A proline just short of a flexible Gly-Gly tail marked this site on the target, a ubiquitin-like domain-containing protein from an unclassified Candidatus Micrarchaeota archaeon. The binder was a nanobody, numbered here sequentially along its chain. All structures and binding outcomes were computed, not measured.

Target: MSEFNIKVTQTTSGKEIILAVEGDYSVSSVLEVLAENLHLKDRFVLATKENKILNPDMTLEEAEIKENQELLLIPDPTGG

Starting nanobody: QVQLQESGGGLVQPGGSLRLSCAASGSISSLDIMGWYRQDPGKGRELVALIYKSGTEKYAGSVKGRFTISRDNAKNTVYLEMSSLKPEDTAVYYCNAVKYPGDTEFDDFWGQGTQVTVSS

Predicted structure:
Amino acid sequence: MSEFNIKVTQTTSGKEIILAVEGDYSVSSVLEVLAENLHLKDRFVLATKENKILNPDMTLEEAEIKENQELLLIPDPTGG
Amino acid sequence: QVQLQESGGGLVQPGGSLRLSCAASGSISSLDIMGWYRQDPGKGRELVALIYKSGTEKYAGSVKGRFTISRDNAKNTVYLEMSSLKPEDTAVYYCNAVKYPGDTEFDDFWGQGTQVTVSS
Repeated sequence: MSEFNIKVTQTTSGKEIILAVEGDYSVSSVLEVLAENLHLKDRFVLATKENKILNPDMTLEEAEIKENQELLLIPDPTGG
Repeated sequence: QVQLQESGGGLVQPGGSLRLSCAASGSISSLDIMGWYRQDPGKGRELVALIYKSGTEKYAGSVKGRFTISRDNAKNTVYLEMSSLKPEDTAVYYCNAVKYPGDTEFDDFWGQGTQVTVSS
């Protein structure tokens, strides 16, 4: 499984991070890495630029996330 | 659809206070998050404060202790009480509201913005 990059934008700050991932990573594992890298104190979810929220139990491959995909990190509606 | 109507912006001297309001209308039965963002000259839009339907409040570090967000869930109106205003607070302030229908999508809505100018 080859490594590829995705770009994640934190919508609350405008910060962008480029993350190296593999297709068999779960969305929840990517969220954990982002929380560590961005020092997140709150709960977030990942979404596409088309405003679709990614299921945390899916892999990136199952969610059809591809090389250089742009994703949004948005607040979790259950909030805080 | 949801429409947001902002009010309360204006010109104020340093140390002054303002209260911003944002009323939501339209299909407003389930707004999960409301909040305020601002756009500084020469920068992108950034978070000021969020309030969740639960009442949980979040603030940018730069405004913590000076600004208070509150929400009337029955009226789908969010308020921002701004005190101890500084020239650095000068920006266009945008109201934001977010829905999460079915937990598989999100819809966000924005007001037109209201100018806050803090100048001596």

That proline was target Pro77. The site also took in strand residues such as Ala47 and Ile74, and loops carrying Thr12, Asp42 and Asn51 to Ile53. Each candidate was compared with its parent, the best design up to that point.

## Candidate 1

The first mutation was p.Phe106Ile, in CDR3. The binder's phenylalanine lay against target Ala47, Asn51, Ile53, Leu72 and Ile74, while its backbone hydrogen-bonded to Asn51. The variant showed a large loss of predicted affinity. No reliable complex emerged, perhaps because a shorter, branched side chain could not cover this mostly hydrophobic patch.

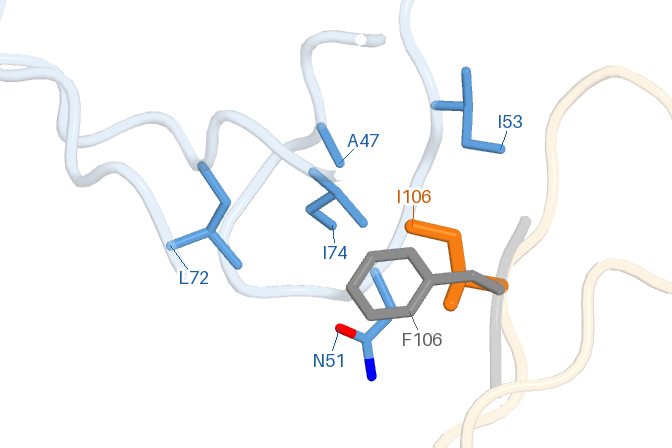
The p.Phe106Ile mutation beside target Ala47, Asn51, Ile53, Leu72 and Ile74, with the old side chain gray, the new one orange and target residues blue. These views use one predicted model apiece and draw its polar contacts as dashes; only those that persist from model to model count as bonds in the text.

## Candidate 2

Next came p.Tyr100Phe + p.Gly102Asp, both in CDR3. Tyr100 touched target Ile53 and Pro77 and hydrogen-bonded to the Pro75 backbone, whereas Gly102 had no lasting contact. Predicted binding went up sharply, and this became the parent.

Phe100 gave up the hydrogen bond but added target Ile74 to its contacts. Asp102 grazed Ile53, and binder Ile33 now met Pro77. A ring without a hydroxyl may have settled better among these nonpolar residues, though the credit could not be divided between the mutations.

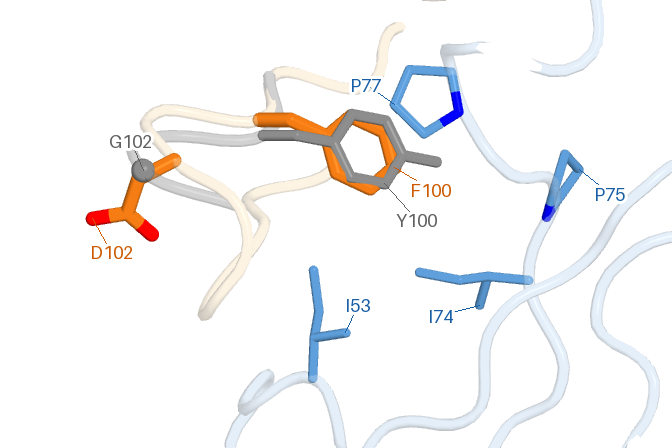
The p.Tyr100Phe + p.Gly102Asp pair with target Ile53, Ile74, Pro75 and Pro77.

## Candidate 3

The p.Lys58Glu mutation reversed the charge of a CDR2 residue that formed a salt bridge with target Asp42. The computed effect on binding was strongly unfavorable. Glu58 put a negative charge near the aspartate, probably turning attraction into repulsion. Binder Thr56 also lost its hydrogen bond to the target's Gly80 backbone.

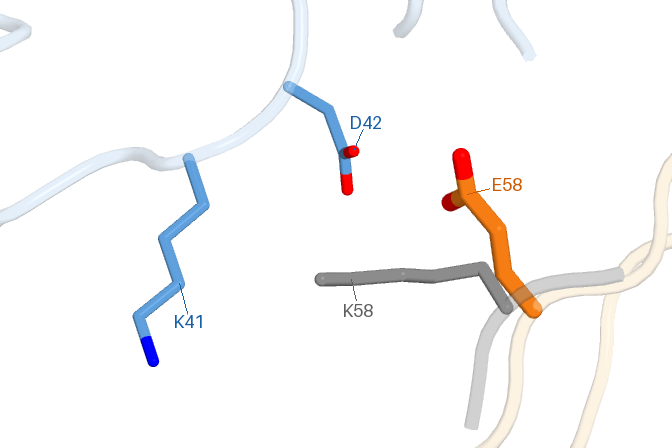
The p.Lys58Glu mutation near target Lys41 and Asp42.

## Candidate 4

In p.Lys58Glu + p.Asp103Tyr, the Asp42 salt-bridge partner was replaced together with a CDR3 aspartate that only brushed target Ile53. Modelled binding was worse than the parent's. Glu58 again sat against the like-charged Asp42, while Tyr103 reached target Pro77 and Thr78. The loss was smaller than with Glu58 alone, so the tyrosine may have partly compensated.

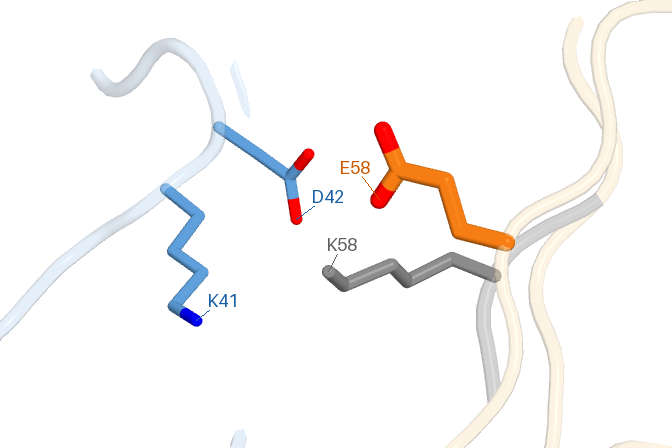
The p.Lys58Glu mutation of this pair, with target Lys41 and Asp42.

## Candidate 5

This candidate carried p.Thr56Ser + p.Asp103Tyr. Thr56, in CDR2, rested on target Gly80 and hydrogen-bonded to its backbone, and Asp103 was at the fringe of Ile53. The pair was expected to leave affinity about intact, and the parent stayed.

Ser56 kept the Gly80 contact without the hydrogen bond, Tyr103 lay against Pro77, and binder Glu105 gained packing with target Lys52. Either small gains and losses cancelled or neither mutation mattered much.

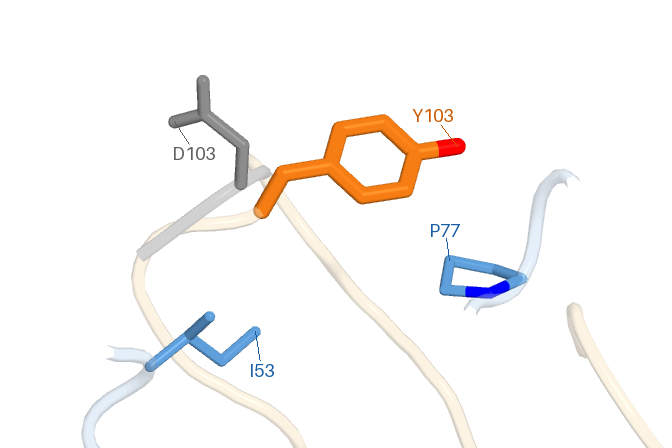
The p.Asp103Tyr mutation with target Ile53 and Pro77.

## Candidate 6

The p.Tyr52Ser mutation replaced a CDR2 ring that lay along target Gly79 and Gly80. In the model, it appeared to leave the nanobody much worse at binding, with no dependable placement on the target. Glycines expose their backbone to a flat aromatic ring, and serine was probably too small to offer that surface.

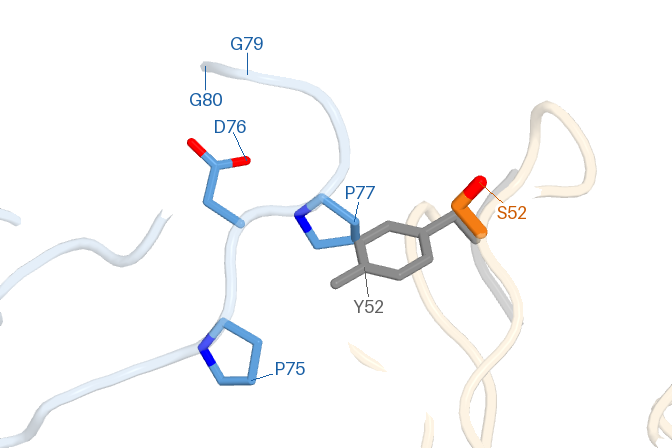
The p.Tyr52Ser mutation beside target Pro75, Asp76, Pro77, Gly79 and Gly80.

## Candidate 7

With p.Glu105Leu, the CDR3 glutamate that formed a salt bridge to target Lys52 became aliphatic. The result was a loss of predicted affinity. Leu105 only skimmed Asn51, Lys52 and Ile53, so it seemed to give up the charge pair without gaining close packing in return.

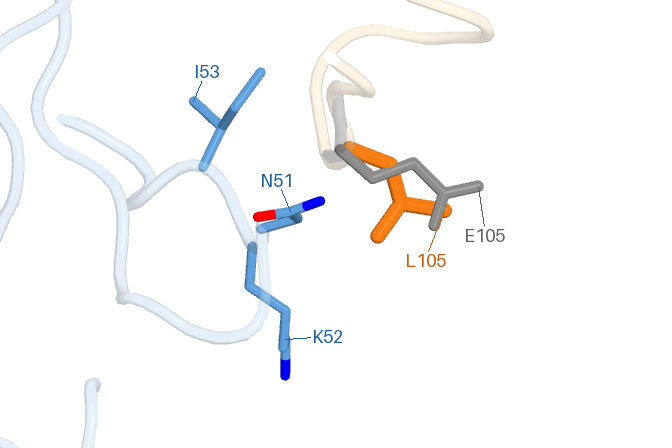
The p.Glu105Leu mutation with target Asn51, Lys52 and Ile53.

## Candidate 8

Here p.Phe106Ile was tried on the current parent, where the ring touched target Ala47, Asn51, Ile53 and Ile74 and the backbone still bonded to Asn51. Predicted binding went down steeply, again without a trustworthy complex. The mutations at binder positions 100 and 102 had apparently not eased the dependence on this phenylalanine.

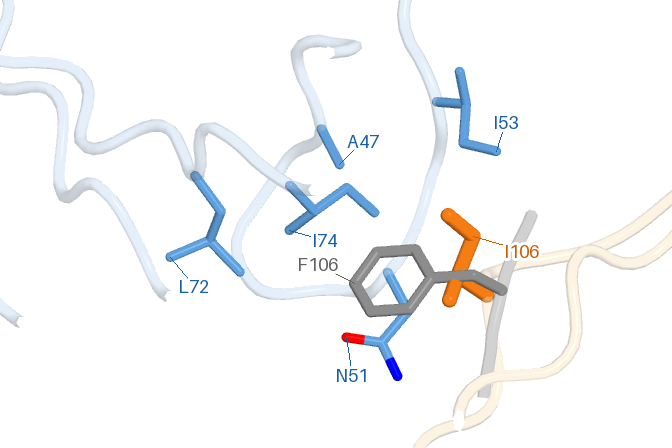
The p.Phe106Ile variant laid onto the earlier design's pose, with target Ala47, Asn51, Ile53, Leu72 and Ile74.

## Candidate 9

The p.Thr56Ile mutation removed the hydroxyl from the residue that touched and hydrogen-bonded to target Gly80. The computed call was neutral, and it was not kept. Ile56 made only glancing contact with Thr78 and Gly79, and binder Tyr52 lost touch with Gly80. As with Ser56, the hold on the very tip of the tail looked dispensable.

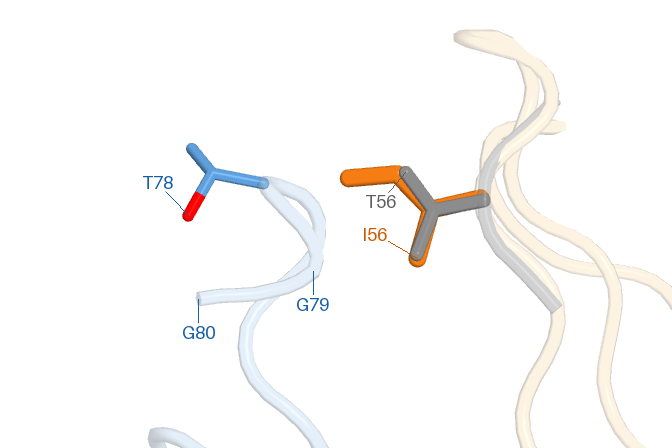
The p.Thr56Ile mutation near target Thr78, Gly79 and Gly80.

## Candidate 10

The pair p.Ile33His + p.Tyr52Ser altered CDR1 and CDR2 together. Ile33 sat against target Pro75 and Pro77, and Tyr52 against Gly79 and Gly80. Modelled binding was far worse than the parent's, and no convincing pose was found. Ser52 alone had done the same, so all that could be said of His33 was that it offered no rescue.

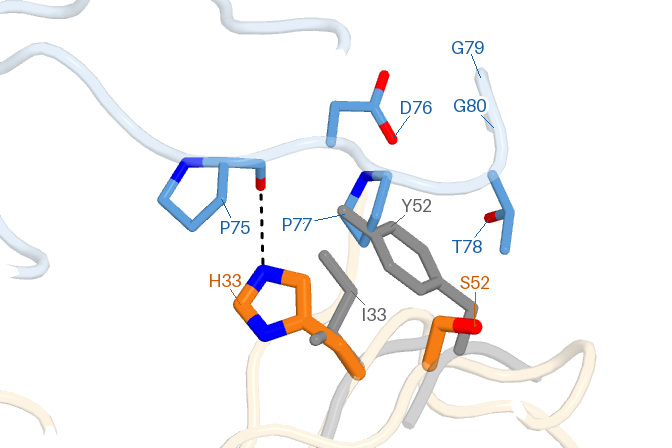
The p.Ile33His + p.Tyr52Ser pair beside the target's Pro75 to Gly80 stretch.

## Candidate 11

In p.Glu105Tyr, an aromatic residue replaced the salt-bridge partner of target Lys52. This was expected to leave affinity roughly unchanged, so Glu105 stayed. Tyr105 lay against Asn51 and Lys52. Its broad ring plausibly made up for the lost charge pair, which the looser contacts of leucine had not.

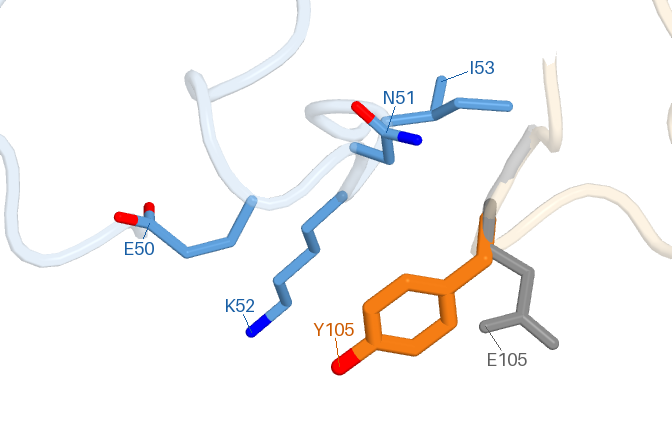
The p.Glu105Tyr mutation with target Glu50, Asn51, Lys52 and Ile53.

## Candidate 12

The p.Phe106His mutation put a different ring at the position facing target Ala47, Asn51, Ile53 and Ile74. The nanobody appeared much worse at binding in the model, which gave no reliable arrangement of the complex. Histidine is aromatic but smaller and more polar. Together with the isoleucine results, this suggested that the patch needed a side chain both broad and hydrophobic.

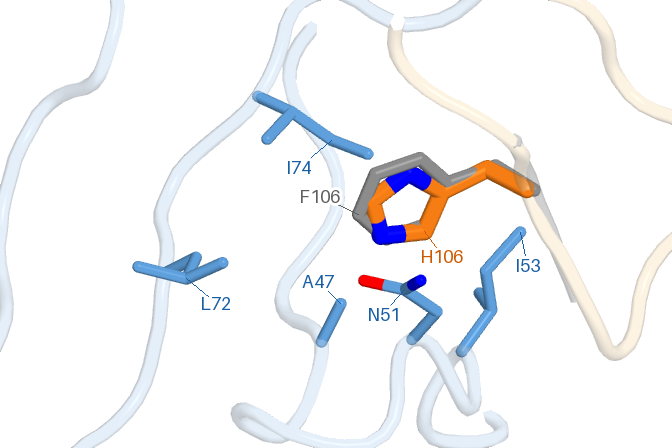
The p.Phe106His mutation with target Ala47, Asn51, Ile53, Leu72 and Ile74.

## Candidate 13

The p.Asp107Ser mutation changed a CDR3 residue in light contact with target Asn51. Predicted affinity was at parity, and the parent was retained. Ser107 brushed Asn51 just as lightly, suggesting that the charge contributed little at this edge of the interface.

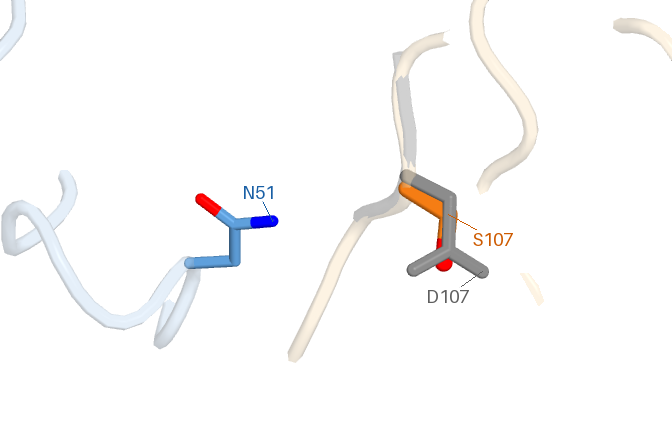
The p.Asp107Ser mutation beside target Asn51.

## Candidate 14

Next was p.Phe100Leu, at the ring that spanned target Ile53, Ile74 and Pro77. Predicted binding went down. Leu100 kept only Pro77, and framework Tyr37 lost its contact with target Thr12. Leucine probably lacked the reach to bridge the site, since both tyrosine and phenylalanine had touched Ile53 as well as Pro77.

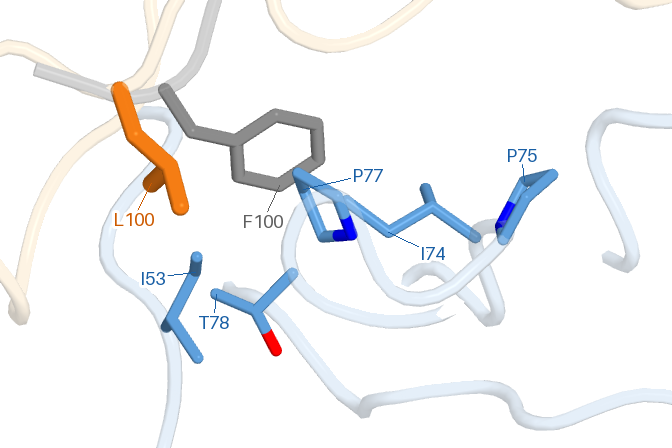
The p.Phe100Leu mutation with target Ile53, Ile74, Pro75, Pro77 and Thr78.

## Candidate 15

The p.Val98Met mutation lengthened a CDR3 residue that had no consistent target contact. Its computed effect on binding was favorable, and it became the new parent. Met98 reached target Ile74 and Pro75. The flexible, nonpolar side chain likely filled space that valine was too short to occupy.

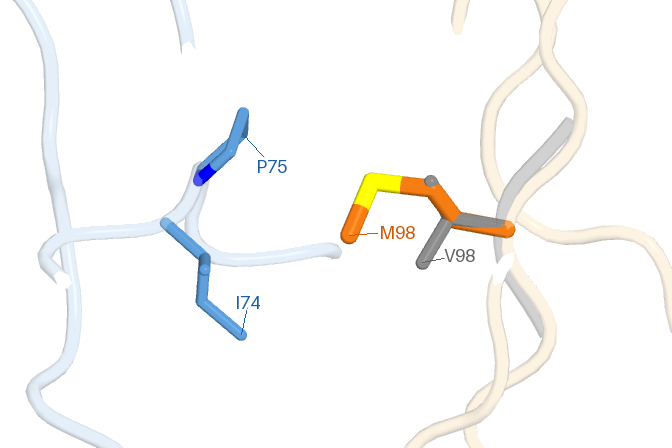
The p.Val98Met mutation with target Ile74 and Pro75.

## Candidate 16

With p.Asp102Leu, the mutation fell on an aspartate that only grazed target Ile53. Modelled binding was worse than that of the Met98 parent. Leu102 made no lasting contact, and so small a change in contacts hardly explained the loss. Aspartate may have suited the loop's shape or its exposure to water.

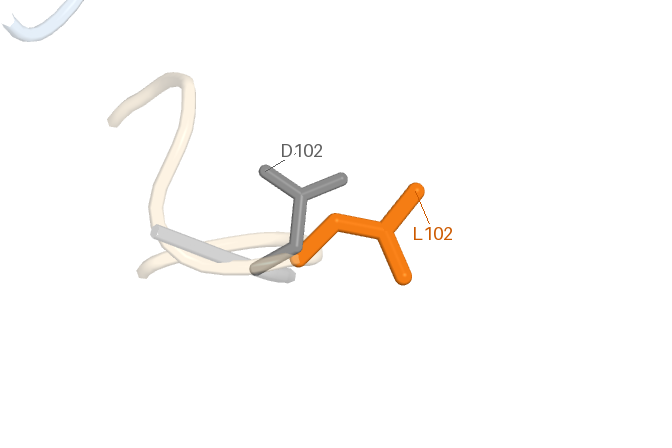
The p.Asp102Leu mutation, with no target residue close enough to be drawn.

## Candidate 17

The p.Ser54Pro mutation replaced a CDR2 serine in marginal contact with target Gly80. It was expected to lower affinity greatly. Pro54 had no steady contact, and both binder Tyr52 and Thr56 lost hold of Gly80. Similar losses had been tolerated with Ile56, so they were unlikely to be the whole cause. Proline's rigid backbone may have distorted the loop.

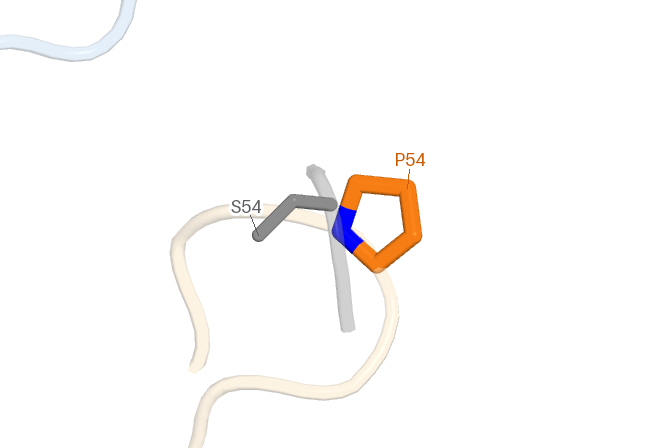
The p.Ser54Pro mutation with the old binder laid onto the new pose and no target residue close enough to be drawn.

## The best design and what the target favored

The best design was candidate 15, carrying p.Val98Met + p.Tyr100Phe + p.Gly102Asp. It was predicted to bind far better than the starting nanobody, with a confidently modelled interface.

Final nanobody: QVQLQESGGGLVQPGGSLRLSCAASGSISSLDIMGWYRQDPGKGRELVALIYKSGTEKYAGSVKGRFTISRDNAKNTVYLEMSSLKPEDTAVYYCNAMKFPDDTEFDDFWGQGTQVTVSS

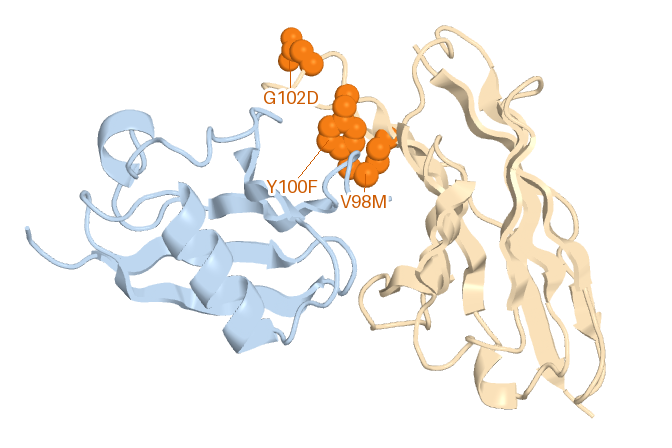
The whole final complex, with the target pale blue, the binder pale orange and side chains that differ from the start as orange spheres.

The predictions favored hydrophobic coverage of target Ile53, Ile74 and the neighboring prolines. That meant phenylalanine at binder position 106, an aromatic ring at 100 and a long nonpolar side chain at 98. Along the tail they favored Tyr52, with Ile33 and Leu50 also lining the prolines. Backbone hydrogen bonds from binder Leu47, Thr104 and Phe106 to target Thr12, Ile53 and Asn51, respectively, persisted from the starting design.

Among the polar positions, the predictions favored lysine at 58 opposite target Asp42, glutamate or tyrosine at 105 beside Lys52, and aspartate over leucine at 102. Positions 56 and 107 tolerated the substitutions tried. The things to avoid were smaller side chains at 52, 100 and 106, a negative charge facing Asp42, leucine at 105 and proline at 54.